The surface this binder covers is a largely oily patch on the muscle-like fatty acid-binding protein of the locust Schistocerca. A helix lined with valine and leucine side chains runs beside a hydrophobic loop and strand, with a few polar and charged groups around the rim. The binder, a 91-residue miniprotein, meets the patch mainly with its third and fourth helices.

The target sequence: MSLEECVGLRYKLEKAADDNFDEIMGALGVNYVLRKLGNLVTPVMELLRDGDEWTVKVTMVVLNTVTTFRLGQEFDNVTPDGRRVKTTVTREGNKLFIVERGDKVFKSVLEFSPEELVTVGELDNIVCRRRYKVIK

The starting binder: SKYNLNSKKLKSYLKQFKALKKEIEEEAEPTEEDKEVLEYTEDFIEQLENGVDNPEKFIDAILDAIEKFKESEGEYAKKLISILFEIAKDQ

The predicted pose of the binder on its target:
């Protein structure tokens, strides 16, 4: 199973109770209204590649974010919820390891497969696990 | 408080909703969704003109409208959601 086999697949969030999303966003300092909005939306994620540049595209309602990076090279980023962070992405097999350094350090792992994307975000002792299913 | 709805921001939002209302009213062939967007927009205008004496109810109305139109590709629905998203970000 390789990450390259997952390029171009579209992964839609499969909502689940008790995934700790609200708790981890609260710990990151995201305002109440944005946290409620985040619980309403079901983003679609897509991984793209052009040579050494990787792109993660996130589509939500009217907001699309497109993040392009080179593995191991720190870059400035603004998260969908508006936090300014310095981000580093590394790869191991079919997994992307993301570190976002802002007021707090937020770590996440994106595990891609042909059928699903599993994301695990961690801040302090809060773990948020979400599952996305491949669509069309 | 829990919400940030100062009078300067409320005036800005009101101006944006009124502009959207005018655009929809000038539409020569409004769809059924355009008419629904207009109804929501008019309700937000009314709430803002009355001074938003219950911020929680106002915010709940914003979230309800976003949920209603979140998957729409309609021009006016997208404009409404943009205004509502700006309000959410300002909190």
């Amino acid at each position: 199973m390789s990450l390259e086999e997952c390029v171009g697949l579209r992964y839609k969030l499969e909502k689940a109770a008790d995934d700790n999303f609200d708790e981890i966003m609260g710990a990151l300092g995201v305002n109440y209204v944005l946290r409620k909005l985040g619980n309403l939306v079901t983003p679609v994620m897509e991984l793209l590649r052009d040579g050494d540049e990787w792109t993660v595209k996130v589509t939500m309602v009217v907001l699309n974010t497109v993040t392009t990076f080179r593995l191991g090279q720190e870059f400035d980023n603004v998260t969908p919820d508006g936090r300014r962070v310095k981000t580093t992405v590394t790869r191991e097999g079919n997994k992307l390891f993301i570190v976002e350094r802002g007021d707090k350090v937020f770590k996440s792992v994106l595990e891609f497969s042909p059928e699903e994307l599993v994301t695990v975000g961690e801040l302090d002792n809060i773990v948020c696990r979400r599952r996305y299913k491949v669509i069309k | 408080s829990k919400y940030n709805l100062n009078s300067k921001k409320l005036k800005s939002y009101l101006k944006q909703f009124k502009a959207l209302k005018k655009e929809i009213e000038e539409e020569a062939e409004p769809t059924e969704e355009d008419k629904e967007v207009l109804e929501y927009t008019e309700d937000f205008i009314e709430q803002l003109e009355n001074g938003v004496d219950n911020p929680e109810k106002f915010i709940d109305a914003i979230l309800d409208a976003i949920e209603k139109f979140k998957e729409s590709e309609g021009e006016y629905a997208k404009k409404l959601i943009s205004i509502l998203f700006e309000i959410a970000k300002d909190q």

All structures and binding effects described here are computed predictions, not measurements. Each mutant is built on the current lead, meaning the best design so far, and is compared with it.

We begin with the binder carrying K89F, which is predicted to outperform the starting design in binding the target. The original lysine, on helix 4, only grazes target N31 and L34. Phenylalanine settles against target L34 and L63. A charged side chain has little to offer these leucines, whereas an aromatic ring can shield them from water, which probably explains the gain. Binder F85, a turn away, also picks up contacts with target V61 and V62. This mutant becomes the current lead.

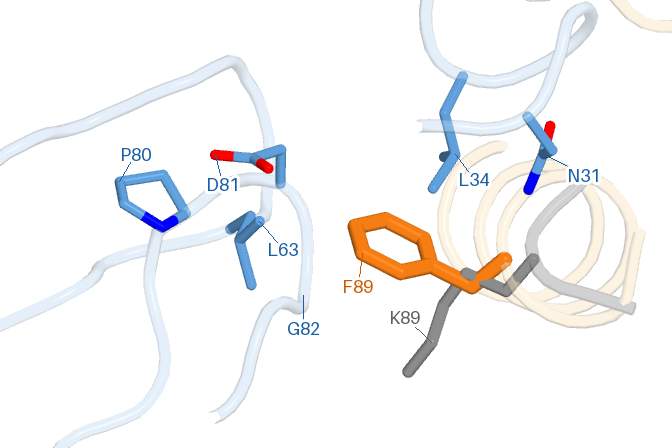
K89F, with the old side chain in gray, the new one in orange, and target N31, L34, L63, P80, D81 and G82 in blue. In every panel, a dashed line is a polar contact in that particular model; a bond that most other predictions lack is treated as absent in the text.

What I81L and S82T do together is boost predicted binding. In the current lead, binder I81 on helix 4 rests on target V62, and its leucine replacement reaches both V61 and V62. Binder position 82 only brushes target V62, whether it holds serine or threonine. Leucine is the same size as isoleucine but branches farther from the backbone, which may suit this pair of valines better. Neither change is tested alone, so they share the credit, and both are carried forward.

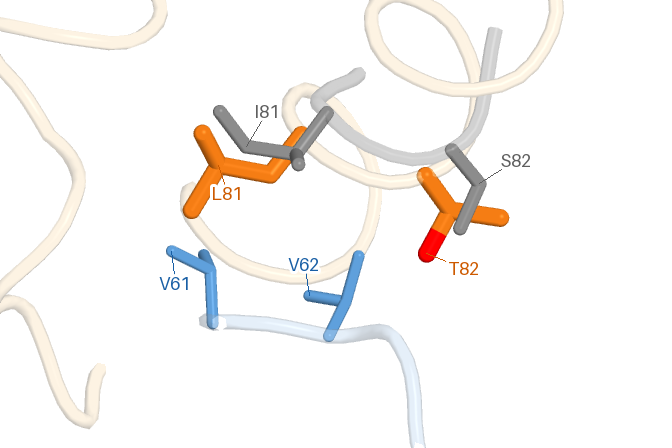
I81L and S82T beside target V61 and V62.

With I66L and A88F, the binder is predicted to bind the target far less tightly. Beforehand, binder I66 on helix 3 leans on target L37, while A88 on helix 4 lightly touches target V33, L34 and L37. The mutant cannot be placed reliably on the target, so there are no new contacts to interpret. A large ring in place of a methyl group might crowd the target helix, but the reshaped side chain at 66 could also be responsible. Neither change is kept.

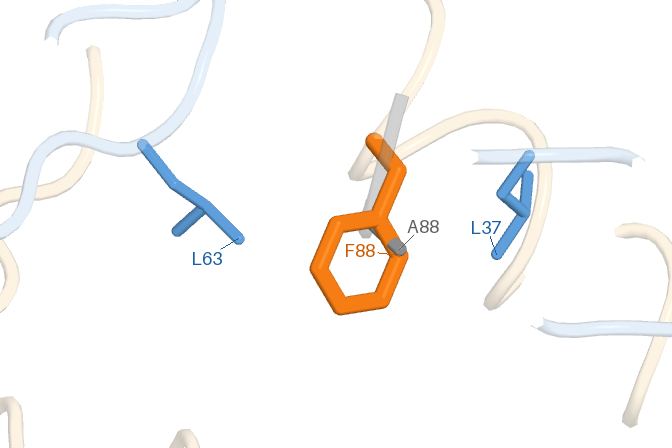
A88F near target L37 and L63, with the old binder laid onto the new pose.

The combination of I66W and L81A appears highly detrimental to predicted binding. It alters binder I66, which contacts target L37, and binder L81, which spans target V61 and V62. Again, no trustworthy bound arrangement emerges. Tryptophan adds considerable bulk at one spot while alanine removes hydrophobic surface at another, and either could spoil the fit. The current lead stands.

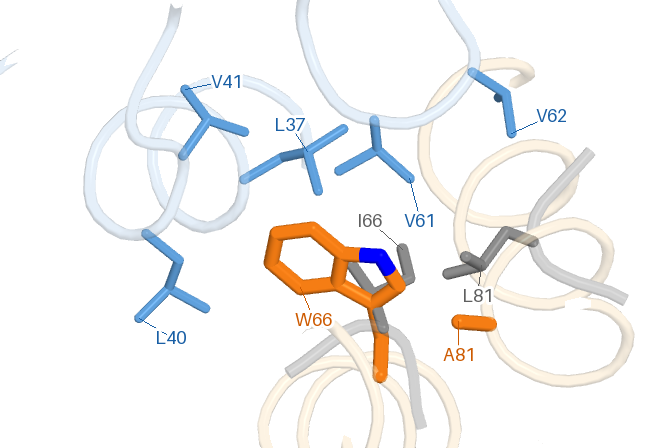
I66W and L81A with target L37, L40, V41, V61 and V62.

Next is the binder carrying E67K, which is predicted to match the current lead. Both the glutamate and the lysine at this helix 3 position lie against target L40. Reversing the charge makes little difference, probably because a leucine meets the hydrocarbon stem that the two side chains have in common. The lead keeps E67.

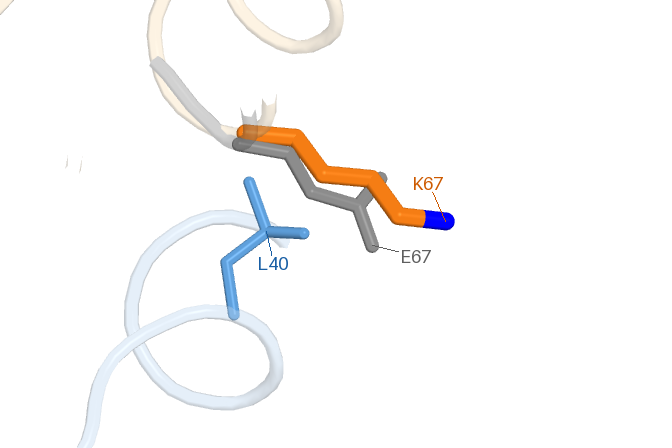
E67K next to target L40.

What Y3E does, basically, is reduce predicted binding. The tyrosine sits in a loop near the binder's N-terminus and rests on target V33. Glutamate finds no lasting partner on the target, and neighboring binder K2 loses its contact with target Y32. The ring seems to hold this loop against a hydrophobic edge of the site, a job poorly suited to a carboxylate that prefers water. Y3 stays.

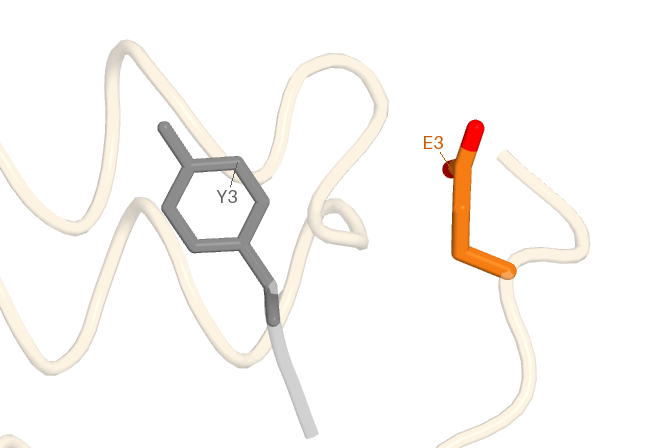
Y3E, with the old binder laid onto the new pose and no target residue close enough to draw.

With A88L, the binder is expected to bind about as tightly as before. Alanine only skims target V33, L34 and L37, whereas leucine makes firmer contact with V33 and L37. Binder I66 also gains a contact with target L40. Evidently a larger side chain can fit at position 88, though the contacts do not explain why the extra packing brings no benefit. The change is not adopted.

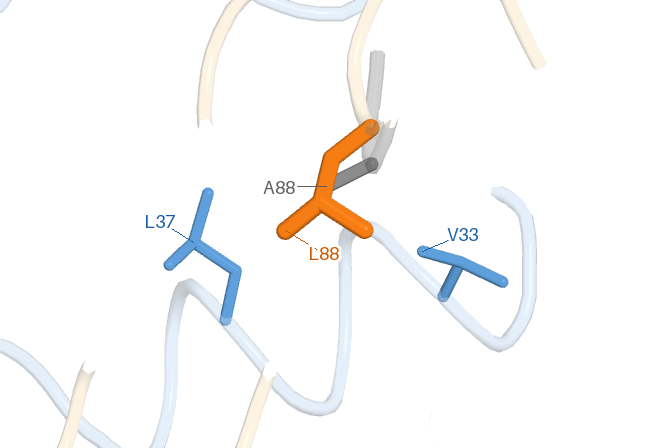
A88L alongside target V33 and L37.

K70V appears inconsequential for predicted binding. The lysine, on helix 3, donates a hydrogen bond to the backbone of target L40. Valine's side chain cannot do that and sits against target V41 instead. Elsewhere, binder E71 gains a hydrogen bond to target T42, while binder L63 loses touch with target L37 and L40. These gains and losses plausibly cancel, and the lead retains K70.

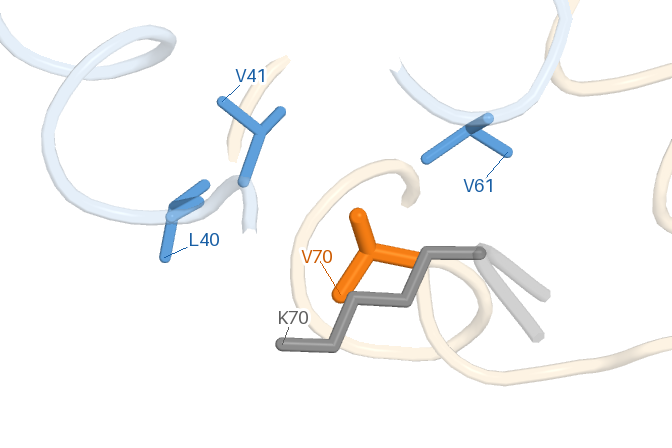
K70V with target L40, V41 and V61.

Now comes the binder carrying I66V, which is predicted to outperform the current lead. Isoleucine contacts target L37, and valine, despite being one carbon smaller, contacts both L37 and L40. Other parts of the interface adjust too. Binder Y3 meets target Y32, and binder A88 rests on target V33 and forms a backbone hydrogen bond to target N31, although binder F89 gives up a contact with target L37. Trimming this side chain may let the whole binder seat more comfortably against the target helix. I66V joins the lead.

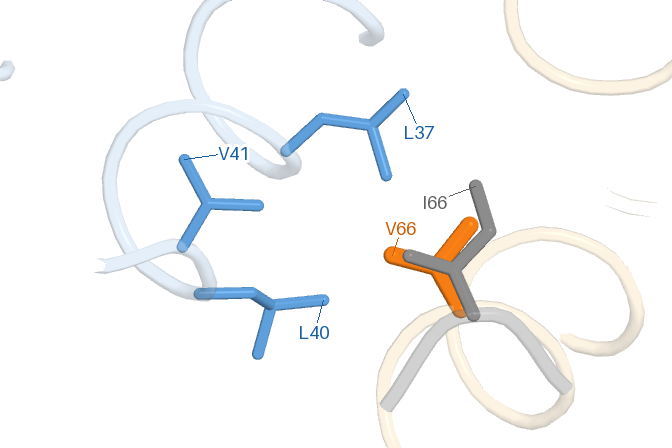
I66V among target L37, L40 and V41.

What E71W does is weaken predicted binding. The glutamate, in the loop after helix 3, forms a salt bridge with target K12. Tryptophan trades that for packing against target K12 and T42, and binder Y3 loses its contact with target V33. The missing charge pair is one possible cause, but the bulky ring may instead sit badly on this polar rim and nudge the binder out of position. The change is dropped.

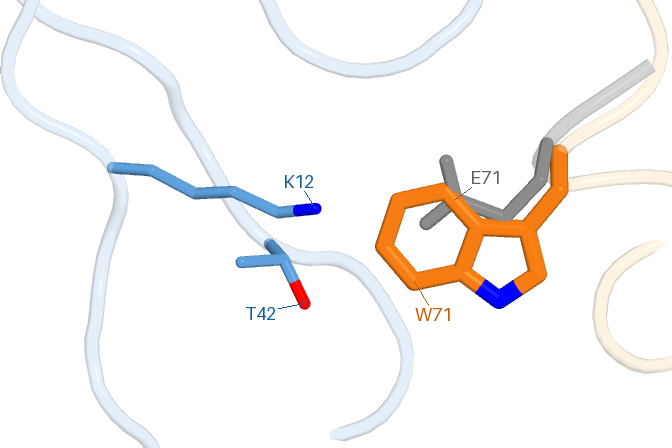
E71W beside target K12 and T42.

With A88V, the binder is predicted to hold the target far less tightly. Valine still contacts target V33 and L34, as alanine does in the current lead, but the backbone hydrogen bond to target N31 disappears. Binder L81 also loses target V61, and binder Q91 loses target V33. Size alone is an unlikely explanation, since the larger leucine is tolerated here, albeit in an earlier lead. Valine branches right next to the backbone, which is less favorable in a helix and may put bulk just where the two proteins come close. A88 remains.

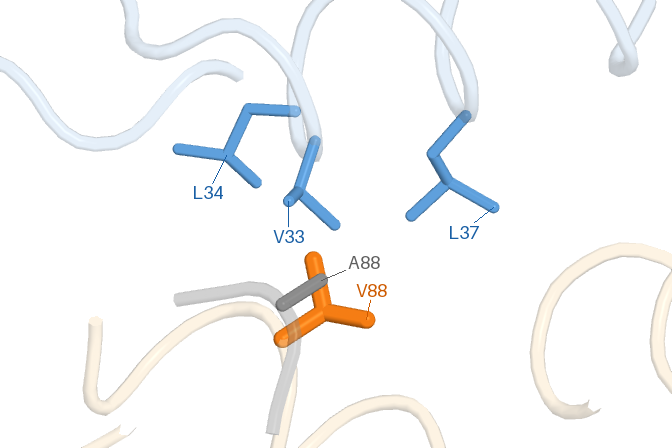
A88V with target V33, L34 and L37.

E67L paired with L81A appears detrimental to computed binding. At binder position 67, leucine turns a glancing touch on target L40 into a fuller contact. At position 81, alanine keeps target V62 but no longer reaches V61. A reasonable reading is that reduced cover of the valines outweighs anything gained at L40, although the two changes are not separated here. Both are set aside.

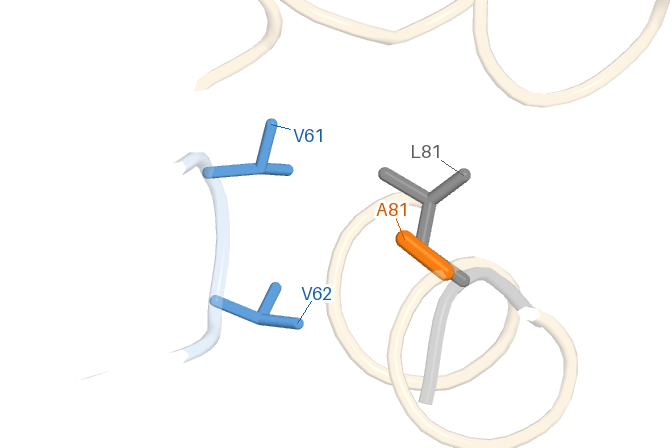
L81A next to target V61 and V62.

Here is the binder carrying F89N, which is predicted to underperform the current lead. Phenylalanine lies against target L34 and L63, while the smaller, polar asparagine makes only faint contact with target N31 and L34. That closely resembles the starting lysine. Taken together, the residues tried at 89 suggest that this spot rewards a hydrophobic side chain big enough to cover both leucines. The lead keeps F89.

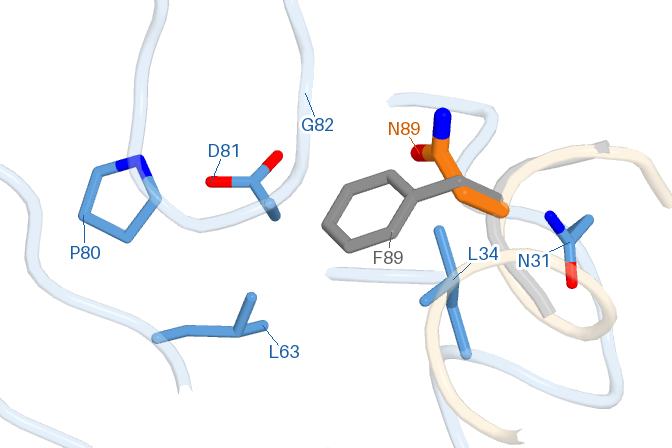
F89N with target N31, L34, L63, P80, D81 and G82.

What F85S does, in short, is lower predicted binding. From helix 4, the phenylalanine bridges target L37 on the helix and target V62 and L63 on the adjoining loop and strand. Serine just grazes V62. The loss spreads in both directions along helix 4, as binder K78 parts from target V62 and binder A88 from target L34. The ring probably fills a central hydrophobic space and steadies its neighbors, which a small hydroxyl side chain cannot do. F85 is retained.

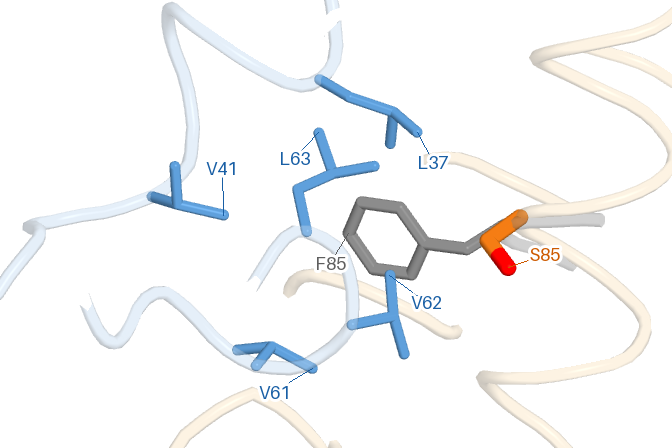
F85S among target L37, V41, V61, V62 and L63.

With L63Q, the binder is predicted to bind about as tightly as the current lead. The binder's own L63, on helix 3, touches target K36, L37 and L40. Glutamine keeps K36 and L40, and binder I62 takes up contact with target L37. That compensation, along with glutamine's ability to pack through its stem, may be why a polar residue is acceptable here. The lead is unchanged.

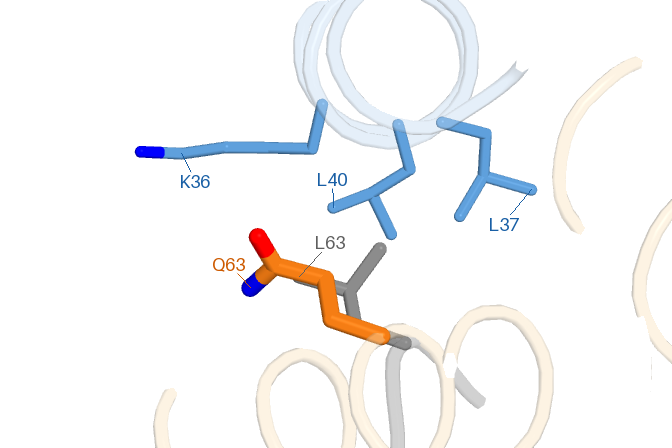
Binder change L63Q beside target K36, L37 and L40.

K78V together with A88H appears strongly detrimental to predicted binding. In the current lead, binder K78 on helix 4 lies against target V62, while binder A88 nestles against target V33 and L34 and hydrogen bonds through its backbone to target N31. The mutant's position on the target is too uncertain to read contacts from. Histidine's rigid, polar ring may fit poorly in this close hydrophobic spot, but the change at 78 could contribute too. Neither is carried forward.

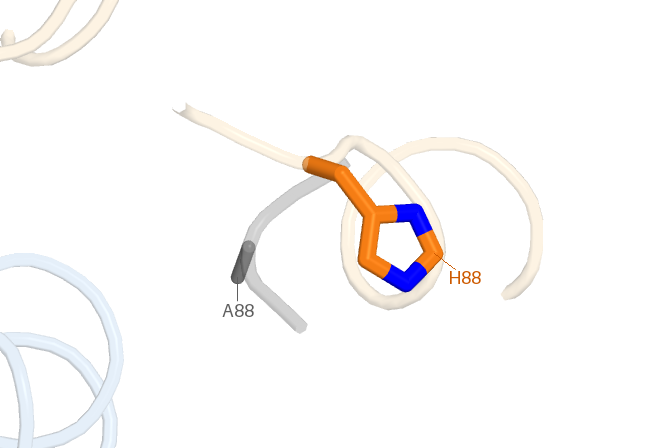
A88H, with the old binder laid onto the new pose and no target residue near enough to show.

Consider the binder carrying E71G, which is predicted to match the current lead in binding the target. Glycine gives up the glutamate's salt bridge with target K12 and makes no persistent contact in its place. Salt bridges at a rim often contribute little, because water serves both charges well. The result also suggests that the trouble with E71W comes from adding tryptophan more than from losing the charge. With nothing gained, E71 stays.

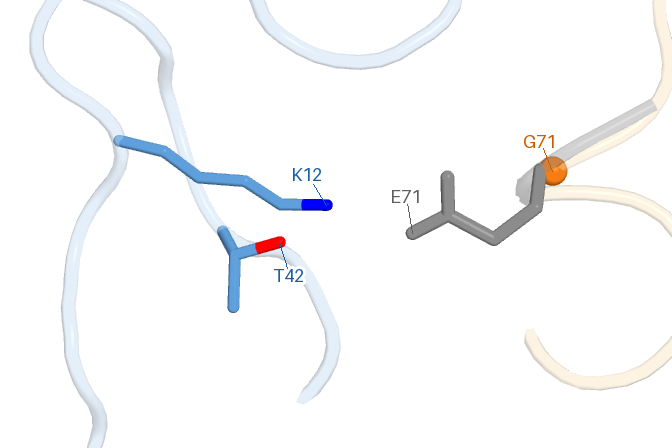
E71G with target K12 and T42.

The best design overall carries I66V, I81L, S82T and K89F. It is predicted to bind far better than the starting binder, and its interface is modelled with confidence.

Its sequence: SKYNLNSKKLKSYLKQFKALKKEIEEEAEPTEEDKEVLEYTEDFIEQLENGVDNPEKFIDAILDAVEKFKESEGEYAKKLLTILFEIAFDQ

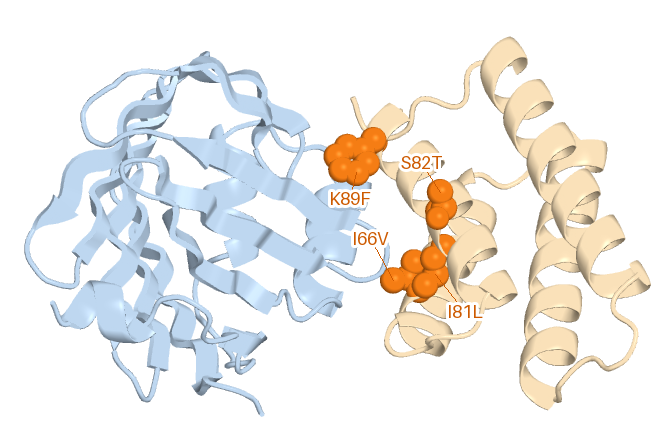
The whole final complex, with the target in pale blue, the binder in pale orange and the side chains that differ from the start as orange spheres.

For this target, the predictions favor a well-fitted hydrophobic stripe along the binder's helix 4. Phenylalanine at 85 bridges target L37, V62 and L63, and phenylalanine at 89 covers target L34 and L63. Smaller polar residues do worse at both positions. Leucine at 81 spans target V61 and V62 and looks preferable to alanine, though this position is only ever changed alongside another. At the edge of the patch, tyrosine at binder position 3 covers target Y32 and V33 and is favored over glutamate.

Against the target helix, the predictions favor compact side chains: valine at binder position 66, facing target L37 and L40, and alanine at 88, facing target V33 and L34. Leucine is tolerated at 88, but valine is very costly there. Rings are best avoided at both positions, since every mutant carrying one fares far worse, although each also has a second change.

The rim is more forgiving. Binder positions 63, 67, 70 and 71 each accept a quite different residue with little predicted effect, though tryptophan at 71 is one to avoid. Overall, the predictions reward covering the target's leucines and valines without crowding its helix, and depend much less on the charges around the edge.